A tryptophan on one of the target's helices marked the site examined here, a surface where helical residues meet loops bearing phenylalanine and methionine. The target was a Rap1a immunity protein domain-containing protein from Alphaproteobacteria, possibly a single domain of it, and the binder was a nanobody. All structures and outcomes came from computer prediction rather than measurement, and real binding may differ.

Target sequence: MMKFNKSLFCMVLTLSAQGLQAQDSEGMKLTSDGRFPMVEELCGLVIGDAFAKLTMLKRQNGSPMSEVMADALDADKTFGLSGTMREMVIDAYERPRFSTKEHRERAVADFANEWMLSCYKAQR

Starting nanobody, numbered sequentially along the chain: QVKLQESGGGLVQPGESLTLSCAVSVRIDNIFSVGWYRQAPGKQREMVASIGGNGGTEYLDSVKGRFTVSRDNTKNTVKLQMNSLKPEDTAIYYCNAIKVIGPRFENYWGQGTQVTVSS

Backbone model:
């Protein structure tokens, strides 16, 4: 239905590389006033559509784990996720890497859905 | 595993204040979020306040301006300051923590502390 939001991908990657500039992107804050986000924003958009998809995409594309982990640790600090991104990278690199585009895309979707589902279940 | 212990409940008059405390058995800077829930007799449990790793907070609408959640990473505690208490705030208050372990967001619960606001 909707295409993956490439602007969110770029914003997350840019923030990770430039997140120490003391500038906050309003689109990258969890809320505009610094509130902890409600379940729909946290589980659906932040965990699932942004972070989990990006992390598994990098895994499937063969990015070195050290580079993905460095970005993840920056995101944990920037967004105050208490090591969630670190755990996500570890989980991604424990999973198989596939050689076909179809299987890679399925791996990305399945990974995001698993993280999203667990997040929603914890919030019930 | 994460163990949670609430304290600070009691019986108070309307308009008075109480401070609840939740002792957490692991470093709370490794905890995704800590929250306070309450359950009155015959009602479903509801989220009252939560605080995340970035210090961001969220509150139930009916307690905004009266309740404040805060954390002390050095004491591994999360506190709920409850001001201007009303009889409808009477409930068992539970501390909840969410820790991320692999793909799982795991919930941990304390045993609860009773808050009673007399009329």
């Amino acid at each position: 239905m909707m295409k993956f939001n490439k602007s969110l991908f770029c914003m997350v990657l840019t923030l990770s590389a430039q997140g120490l500039q003391a500038q906050d992107s309003e689109g990258m804050k969890l809320t505009s006033d610094g509130r902890f986000p409600m379940v729909e924003e946290l589980c659906g958009l932040v965990i699932g559509d942004a972070f989990a998809k990006l992390t598994m995409l990098k895994r499937q594309n063969g990015s070195p784990m050290s580079e993905v982990m460095a970005d993840a640790l920056d995101a944990d600090k920037t967004f105050g996720l208490s090591g969630t991104m670190r755990e996500m990278v570890i989980d991604a690199y424990e999973r198989p890497r596939f050689s076909t585009k179809e299987h890679r895309e399925r791996a990305v979707a399945d990974f995001a859905n698993e993280w999203m589902l667990s997040c929603y279940k914890a919030q019930r | 595993q994460v163990k949670l212990q609430e304290s600070g409940g009691g019986l108070v008059q309307p308009g008075e204040s109480l401070t609840l405390s939740c002792a957490v058995s692991v470093r709370i800077d490794n905890i995704f979020s800590v929250g306070w829930y309450r359950q009155a007799p015959g009602k479903q449990r509801e989220m009252v306040a939560s605080i995340g790793g970035n210090g961001g907070t969220e509150y139930l609408d009916s307690v905004k301006g009266r309740f404040t959640v805060s954390r002390d990473n050095t004491k591994n505690t999360v506190k709920l300051q409850m001001n201007s208490l009303k009889p409808e705030d009477t409930a068992i208050y539970y501390c909840n923590a969410i820790k991320v372990i692999g793909p799982r967001f795991e919930n941990y619960w304390g045993q609860g502390t009773q808050v009673t606001v007399s009329s």

The nanobody's CDR3 loop lay against the helices around target Trp115, while CDR1 and CDR2 met the loops around target Phe36 and Gly80. Each design was built on and compared with the reference, the best sequence up to that point. Mutated residues always belong to the binder, and the partners they touched to the target.

The first design was Asp29Ser + Asn107Gln. Asp29 in CDR1 had grazed Ser82, while Asn107 in CDR3 had packed against Ala122 and hydrogen-bonded to its backbone. The design came out behind in the prediction. Ser29 made a backbone hydrogen bond to Ser82, but Gln107 only brushed Lys121 and Ala122, perhaps being too long to sit snugly. Several binder contacts with target Phe36 also disappeared.

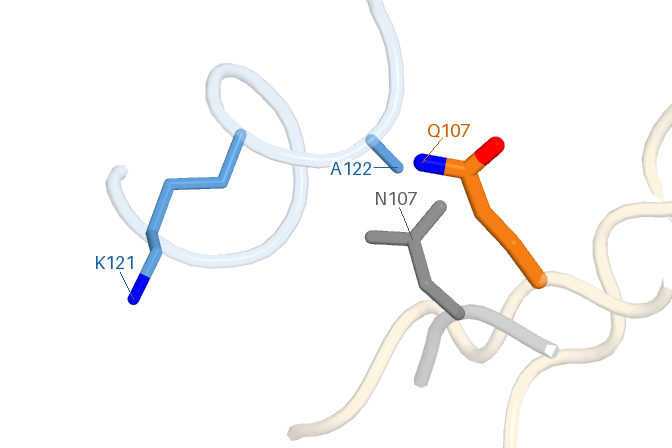
Asn107Gln beside target Lys121 and Ala122, with the old side chain gray, the new one orange and target residues blue. The close-ups each come from a single predicted structure, whose polar contacts are dashed; only those that persist from model to model count as bonds in the text.

Asp29Leu + Ile31Gly altered CDR1, where Asp29 lay lightly against Ser82 and Ile31 made a backbone hydrogen bond to it. This pair came out far behind, with no reliable pose predicted. Glycine can make the same backbone bond, but its flexibility may have unsettled the loop.

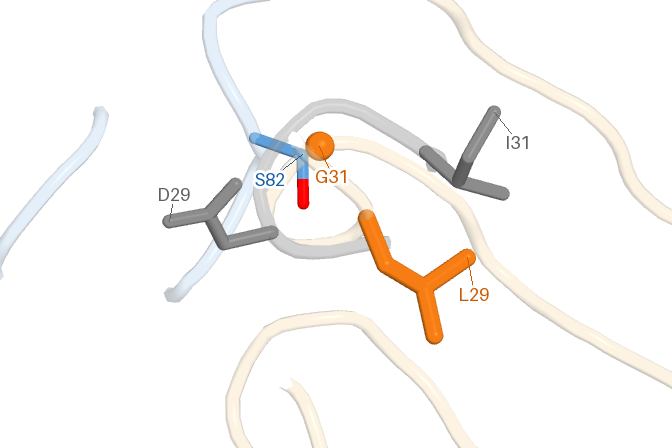
Asp29Leu + Ile31Gly near target Ser82, overlaid on the earlier pose.

In Gly56Ala + Ile101Pro, both original residues were peripheral: Gly56 in CDR2 skimmed Gly34, Arg35 and Phe36, and Ile101 in CDR3 skimmed Glu87. The prediction put the design far behind and could not place it confidently. Proline restricts the backbone and might have distorted CDR3, although neither mutation was tested alone.

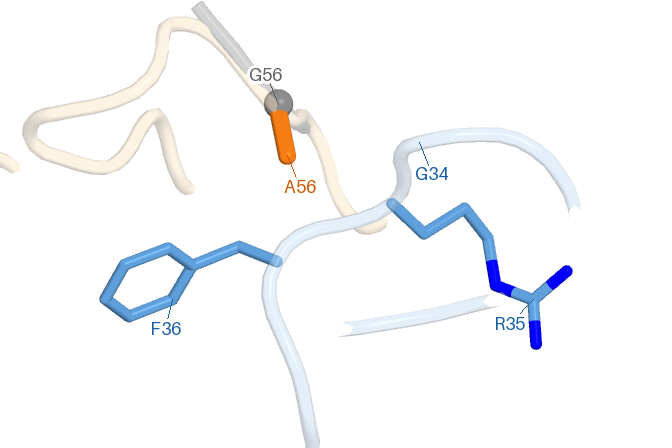
Gly56Ala near target Gly34, Arg35 and Phe36, overlaid on the earlier pose.

Next came Glu58Arg + Phe105Met. Glu58 in CDR2 had formed a salt bridge with Arg35 and rested on Met38. Phe105 in CDR3 had packed against Ile47, Trp115, Ser118, Cys119 and Ala122. The design came out far behind. Arg58 lost both interactions, and Met105 kept a backbone hydrogen bond to Ser118 but packed only on Ile47 and Cys119. Charge reversal and the loss of a broad aromatic ring were both plausible causes.

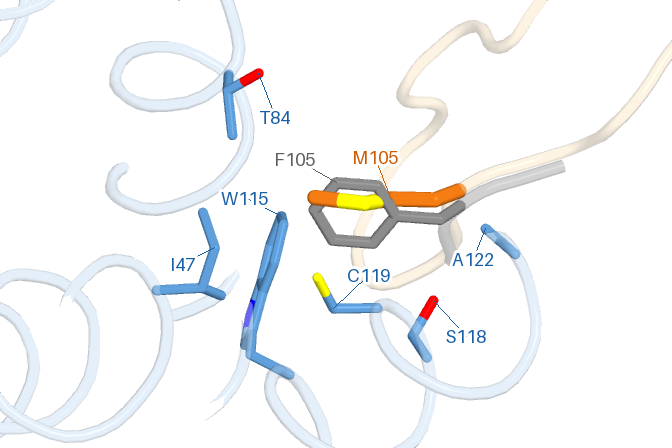
Phe105Met among target Ile47, Trp115, Ser118, Cys119 and Ala122.

Ser33Pro + Glu58Gly replaced a CDR1 serine lying on Phe36 and the glutamate that reached Arg35 and Met38. It, too, came out far behind in the prediction. Pro33 still met Phe36, but Gly58 had no side chain to cover Met38, and binder Asn54 lost its backbone hydrogen bond with target Gly80. New packing elsewhere apparently did not compensate.

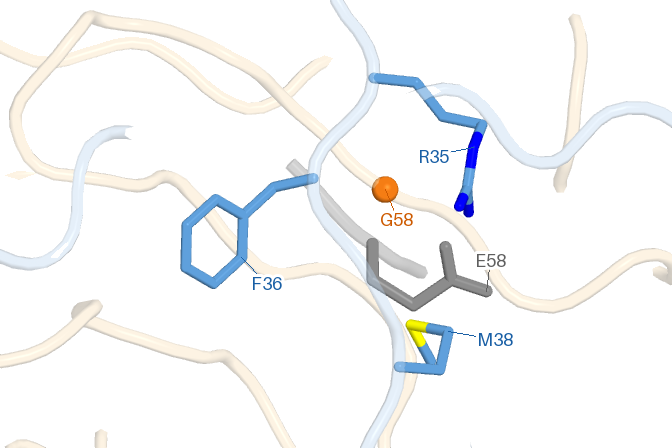
Glu58Gly beside target Arg35, Phe36 and Met38.

Phe32Tyr + Val100Ile changed two packing residues. Phe32 in CDR1 had sat against Phe36, Leu42 and Leu81, and Val100 in CDR3 against Thr84, Glu87 and Trp115. The result fell far behind, without a dependable pose. An added hydroxyl may have suited the hydrophobic patch poorly, or the extra carbon at position 100 may have lacked room.

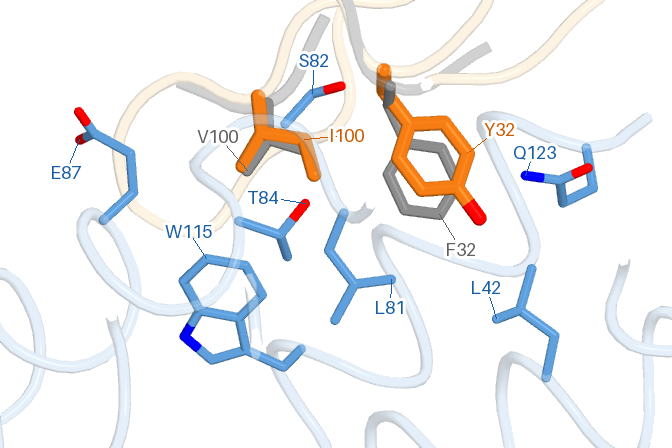
Phe32Tyr + Val100Ile with target Leu42, Leu81, Thr84, Glu87 and Trp115.

With Ser33Tyr + Arg104Ser, the residues replaced were the serine on Phe36 and a CDR3 arginine that scarcely reached Ser118. This design came out behind. Tyr33 packed on Met38 instead of Phe36, and binder Thr57 lost its backbone hydrogen bond with target Phe36, suggesting that the bulky ring disturbed this edge. Ser104 remained marginal.

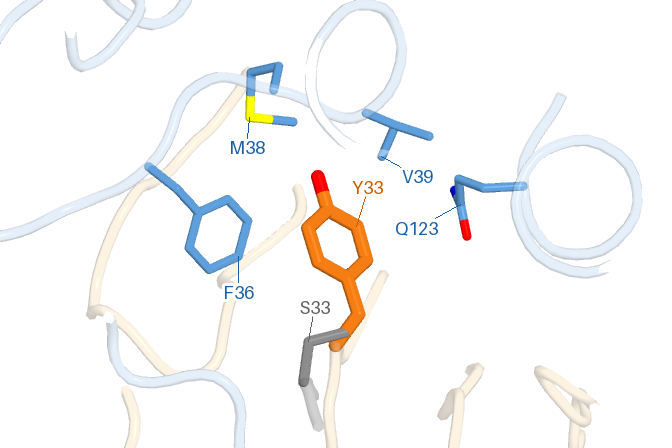
Ser33Tyr near target Phe36, Met38, Val39 and Gln123.

Gly53Leu + Glu58Tyr lay within CDR2, where Gly53 grazed Gly80 and Ser82 and Glu58 engaged Arg35 and Met38. The prediction left it far behind. Leu53 packed on Gly80 and Ser82, but the neighboring binder Asn54 lost its backbone bond to Gly80, possibly through crowding. Tyr58 gave up both of the glutamate's partners and merely brushed Phe36.

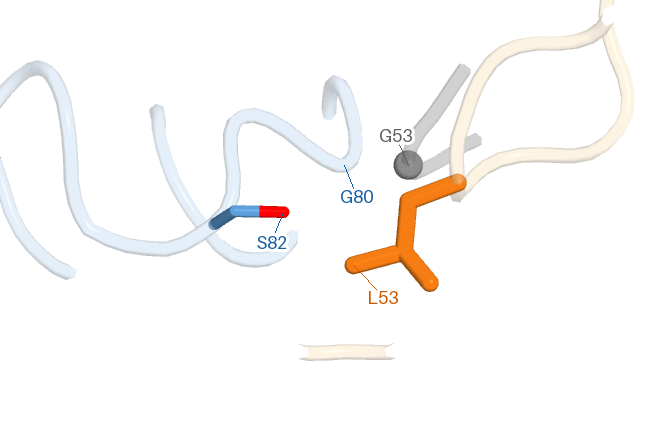
Gly53Leu beside target Gly80 and Ser82.

Ser33Gln + Asn54Ser exchanged the serine on Phe36 and the CDR2 asparagine whose backbone bonded with Gly80. The design came out ahead in the prediction and became the reference. Gln33 kept the Phe36 packing and added a hydrogen bond to Gln123, while Ser54 made only glancing contacts, including Phe79 and Gly80. Glutamine's reach and polar tip offered the likelier explanation, though the mutations were not separated.

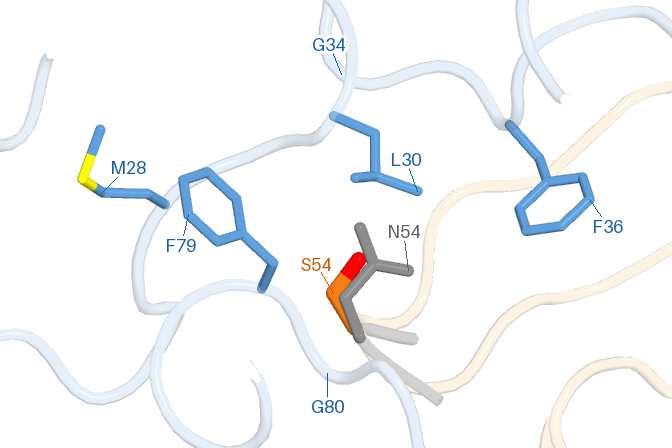
Asn54Ser near target Met28, Phe36, Phe79 and Gly80.

Gly102Asp + Arg104Leu followed, in CDR3. The backbone of Gly102 had hydrogen-bonded to Glu87, and Arg104 had hardly touched Ser118. The design came out far behind the new reference and had no trustworthy pose. Aspartate would bring both bulk and negative charge close to target Glu87, which could explain the result.

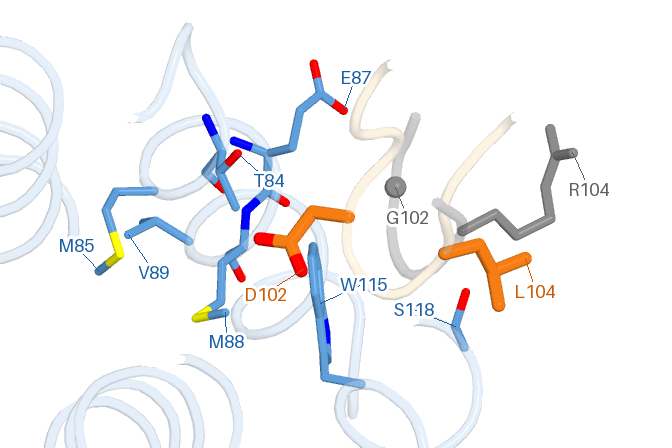
Gly102Asp + Arg104Leu near target Glu87, Trp115 and Ser118, overlaid on the earlier pose.

The next pair was Asp29Ser + Glu58Leu. In this reference, Asp29 made a backbone hydrogen bond to Ser82, and Glu58 packed on Met38 without its earlier salt bridge. The design came out ahead, and both mutations were carried forward. Ser29 and Leu58 preserved those contacts, and binder Ser54 gained hydrogen bonds to the backbone of target Phe79 and Gly80. Leucine probably suited the nonpolar methionine, a contact that arginine, glycine and tyrosine at position 58 had all failed to hold.

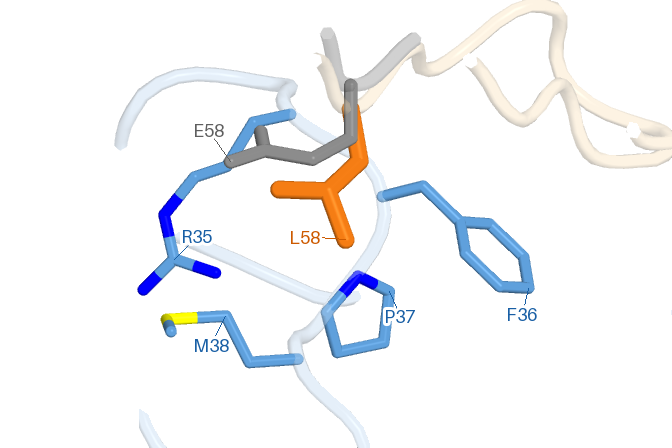
Glu58Leu beside target Arg35, Phe36, Pro37 and Met38.

Asn30Leu + Gly52Phe replaced residues at the fringes of Ser82 and Phe36, respectively. In the prediction it came out behind. Leu30 stayed peripheral, while Phe52 packed against Phe36 and Leu42 and the pose shifted. Binder Phe32 lost target Leu81, and binder Ser54 traded its new hydrogen bonds for a backbone bond with target Gly80. The added ring seemed to gain contact by displacing an existing fit.

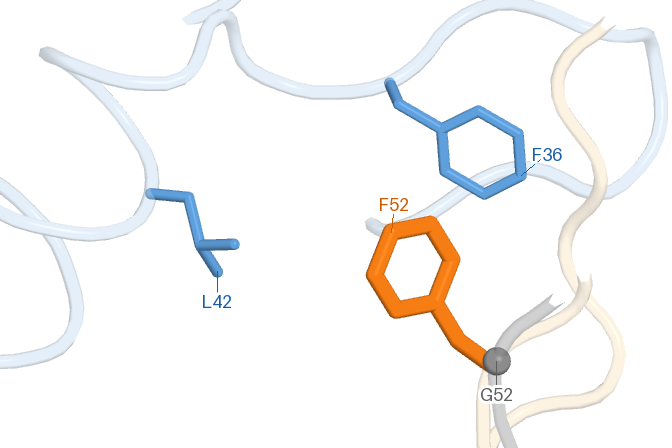
Gly52Phe against target Phe36 and Leu42.

Gly102Ala + Phe105Asn changed the glycine bonded to Glu87 and the phenylalanine lodged among Ile47, Trp115 and their neighbors. It came out far behind, and no convincing pose emerged. Asparagine would leave a largely nonpolar pocket underfilled, and even a methyl group at position 102 might have crowded the loop.

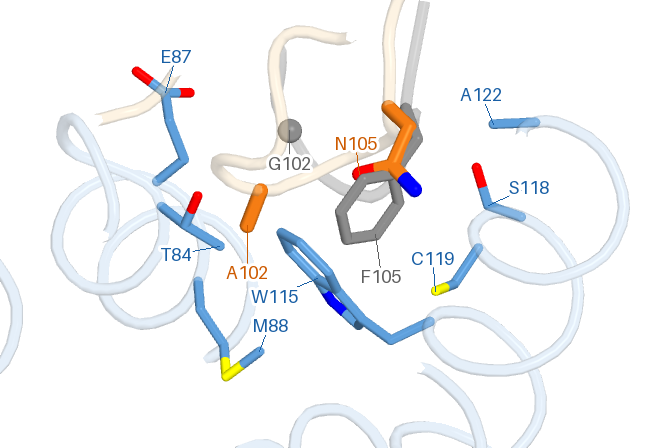
Gly102Ala + Phe105Asn near target Glu87, Trp115, Ser118 and Cys119, overlaid on the earlier pose.

Gly56Ala + Asn107Val returned to the glycine skimming Gly34, Arg35 and Phe36 and the asparagine bonded to Ala122. This combination came out ahead and became the reference. Ala56 packed on Phe36, and Val107 packed on Ala122 without the hydrogen bond. Binder Gly53 took up a backbone bond with target Gly80 as binder Ser54 lost its hydrogen bonds. Compact nonpolar groups apparently suited both edges, which also pointed to Ile101Pro as the likelier problem in the earlier Gly56Ala design.

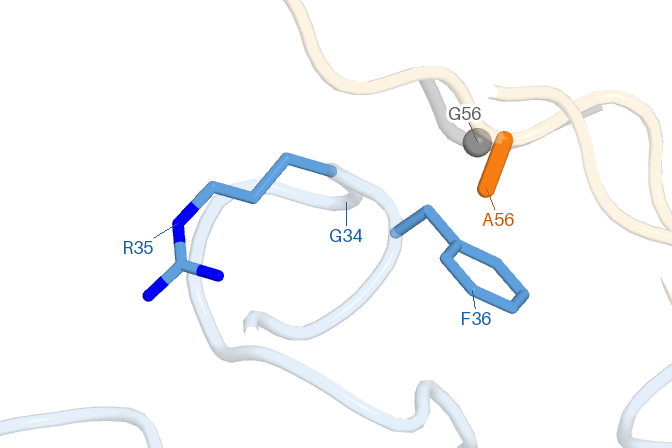
Gly56Ala beside target Gly34, Arg35 and Phe36.

In Ile31Gly + Pro103Gly, Ile31 had bonded through its backbone to Ser82. Pro103 in CDR3 had done likewise with Ser118 while packing on Asp91, Glu114 and Trp115. The design came out far behind, with its placement unresolved. The glycines would remove nonpolar bulk and loosen both loops, a likely cost.

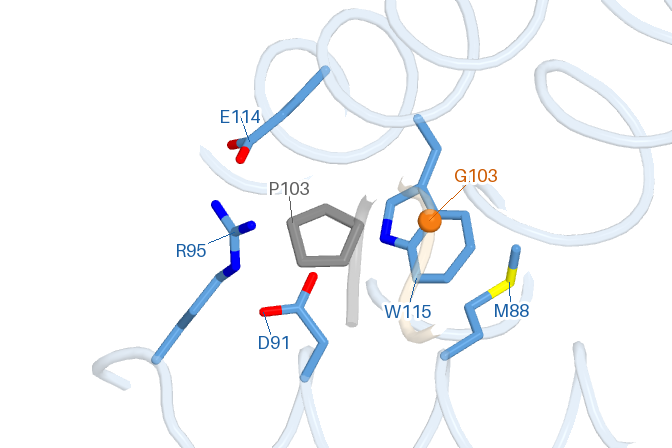
Pro103Gly near target Asp91, Glu114 and Trp115, overlaid on the earlier pose.

Ser54Gly + Glu106Arg involved a serine now just brushing Phe79 and Gly80 and a CDR3 glutamate with no persistent partner. The design came out about level, so the reference stood. Gly54 took over the Gly80 backbone bond from binder Gly53, and Arg106 likewise found no lasting contact. Gains elsewhere seemed to offset losses, which included the bond from binder Gly102 to target Glu87.

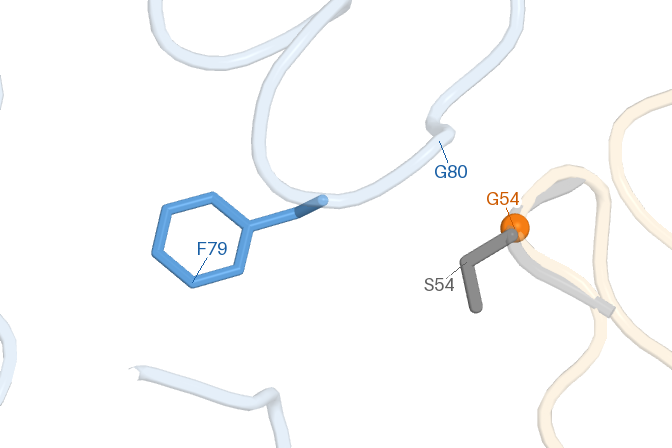
Ser54Gly beside target Phe79 and Gly80.

Asn30Ala + Arg104Met replaced residues that only grazed Ser82 and Ser118, respectively. The prediction again placed the design roughly even, and it was not adopted. Both new residues stayed just as peripheral, suggesting that these side chains contributed little.

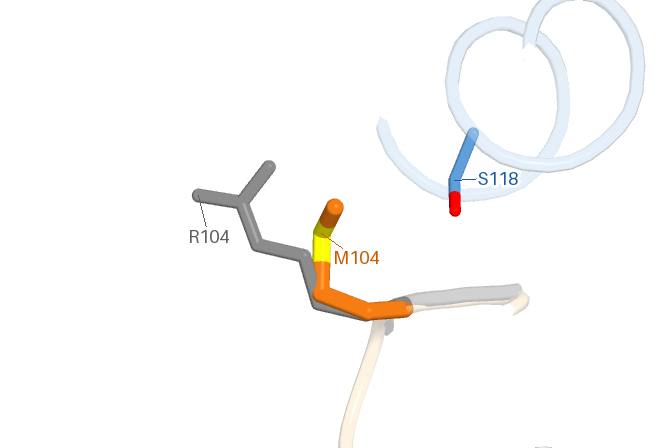
Arg104Met near target Ser118.

Ser29Arg + Ile98Phe changed the serine whose backbone bonded to Ser82 and a CDR3 isoleucine resting on Ala122. The design came out far behind. Arg29 kept the bond, and Phe98 packed on both Ala122 and Gln123. However, binder Gly53 and Gly102 lost their hydrogen bonds to target Gly80 and Glu87, and binder Phe32 lost target Thr84. The larger ring may have pried the surfaces apart, although the arginine could also have contributed.

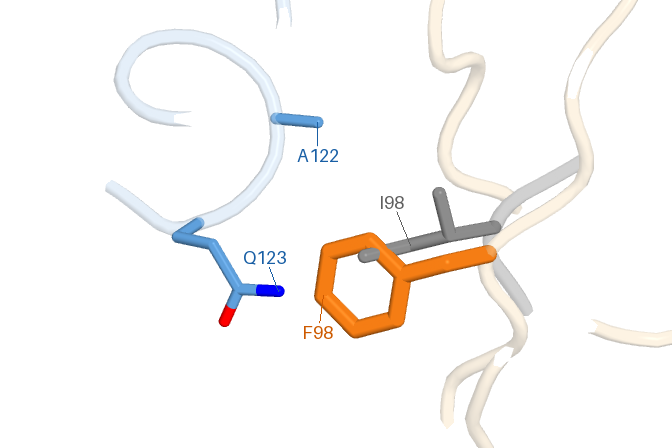
Ile98Phe against target Ala122 and Gln123.

The best design overall therefore carried Asp29Ser + Ser33Gln + Asn54Ser + Gly56Ala + Glu58Leu + Asn107Val. It came out far ahead of the starting nanobody in the prediction, with a confidently modelled interface.

Final sequence: QVKLQESGGGLVQPGESLTLSCAVSVRISNIFQVGWYRQAPGKQREMVASIGGSGATLYLDSVKGRFTVSRDNTKNTVKLQMNSLKPEDTAIYYCNAIKVIGPRFEVYWGQGTQVTVSS

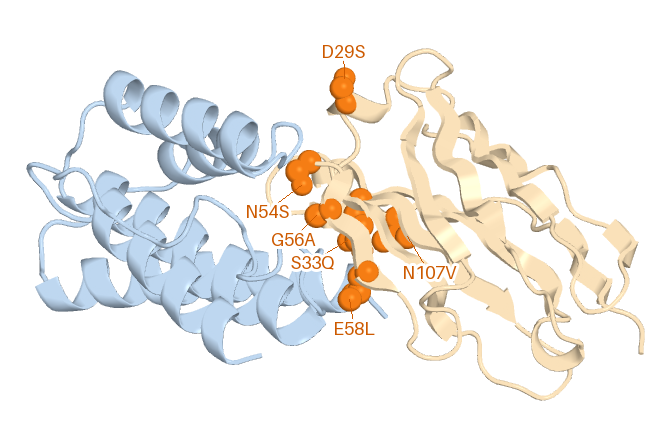
The final complex, with the target pale blue, the binder pale orange and side chains that differ from the start as orange spheres.

For this target, the predictions favored preserving the binder's core: aromatic Phe105 against target Ile47, Trp115 and Cys119, Phe32 against target Leu42 and Leu81, and compact Val100 and Pro103 against target Trp115. Backbone hydrogen bonds supported it, from binder positions 29 and 31 to target Ser82, 53 to Gly80, 57 to Phe36, 102 to Glu87, and 103 and 105 to Ser118.

Around that core, they favored glutamine at binder position 33, reaching target Gln123, and modest nonpolar side chains: alanine at 56 and leucine at 58 over target Phe36 and Met38, and isoleucine at 98 and valine at 107 over target Ala122. Binder positions 30, 54, 104 and 106 appeared more tolerant. Because mutations came in pairs, individual preferences remained inferences, but the predictions argued against bulky residues at 52, 53 and 98, a ring at 33, glycine at 31 or 103, proline at 101, and replacing Gly102 or either core phenylalanine.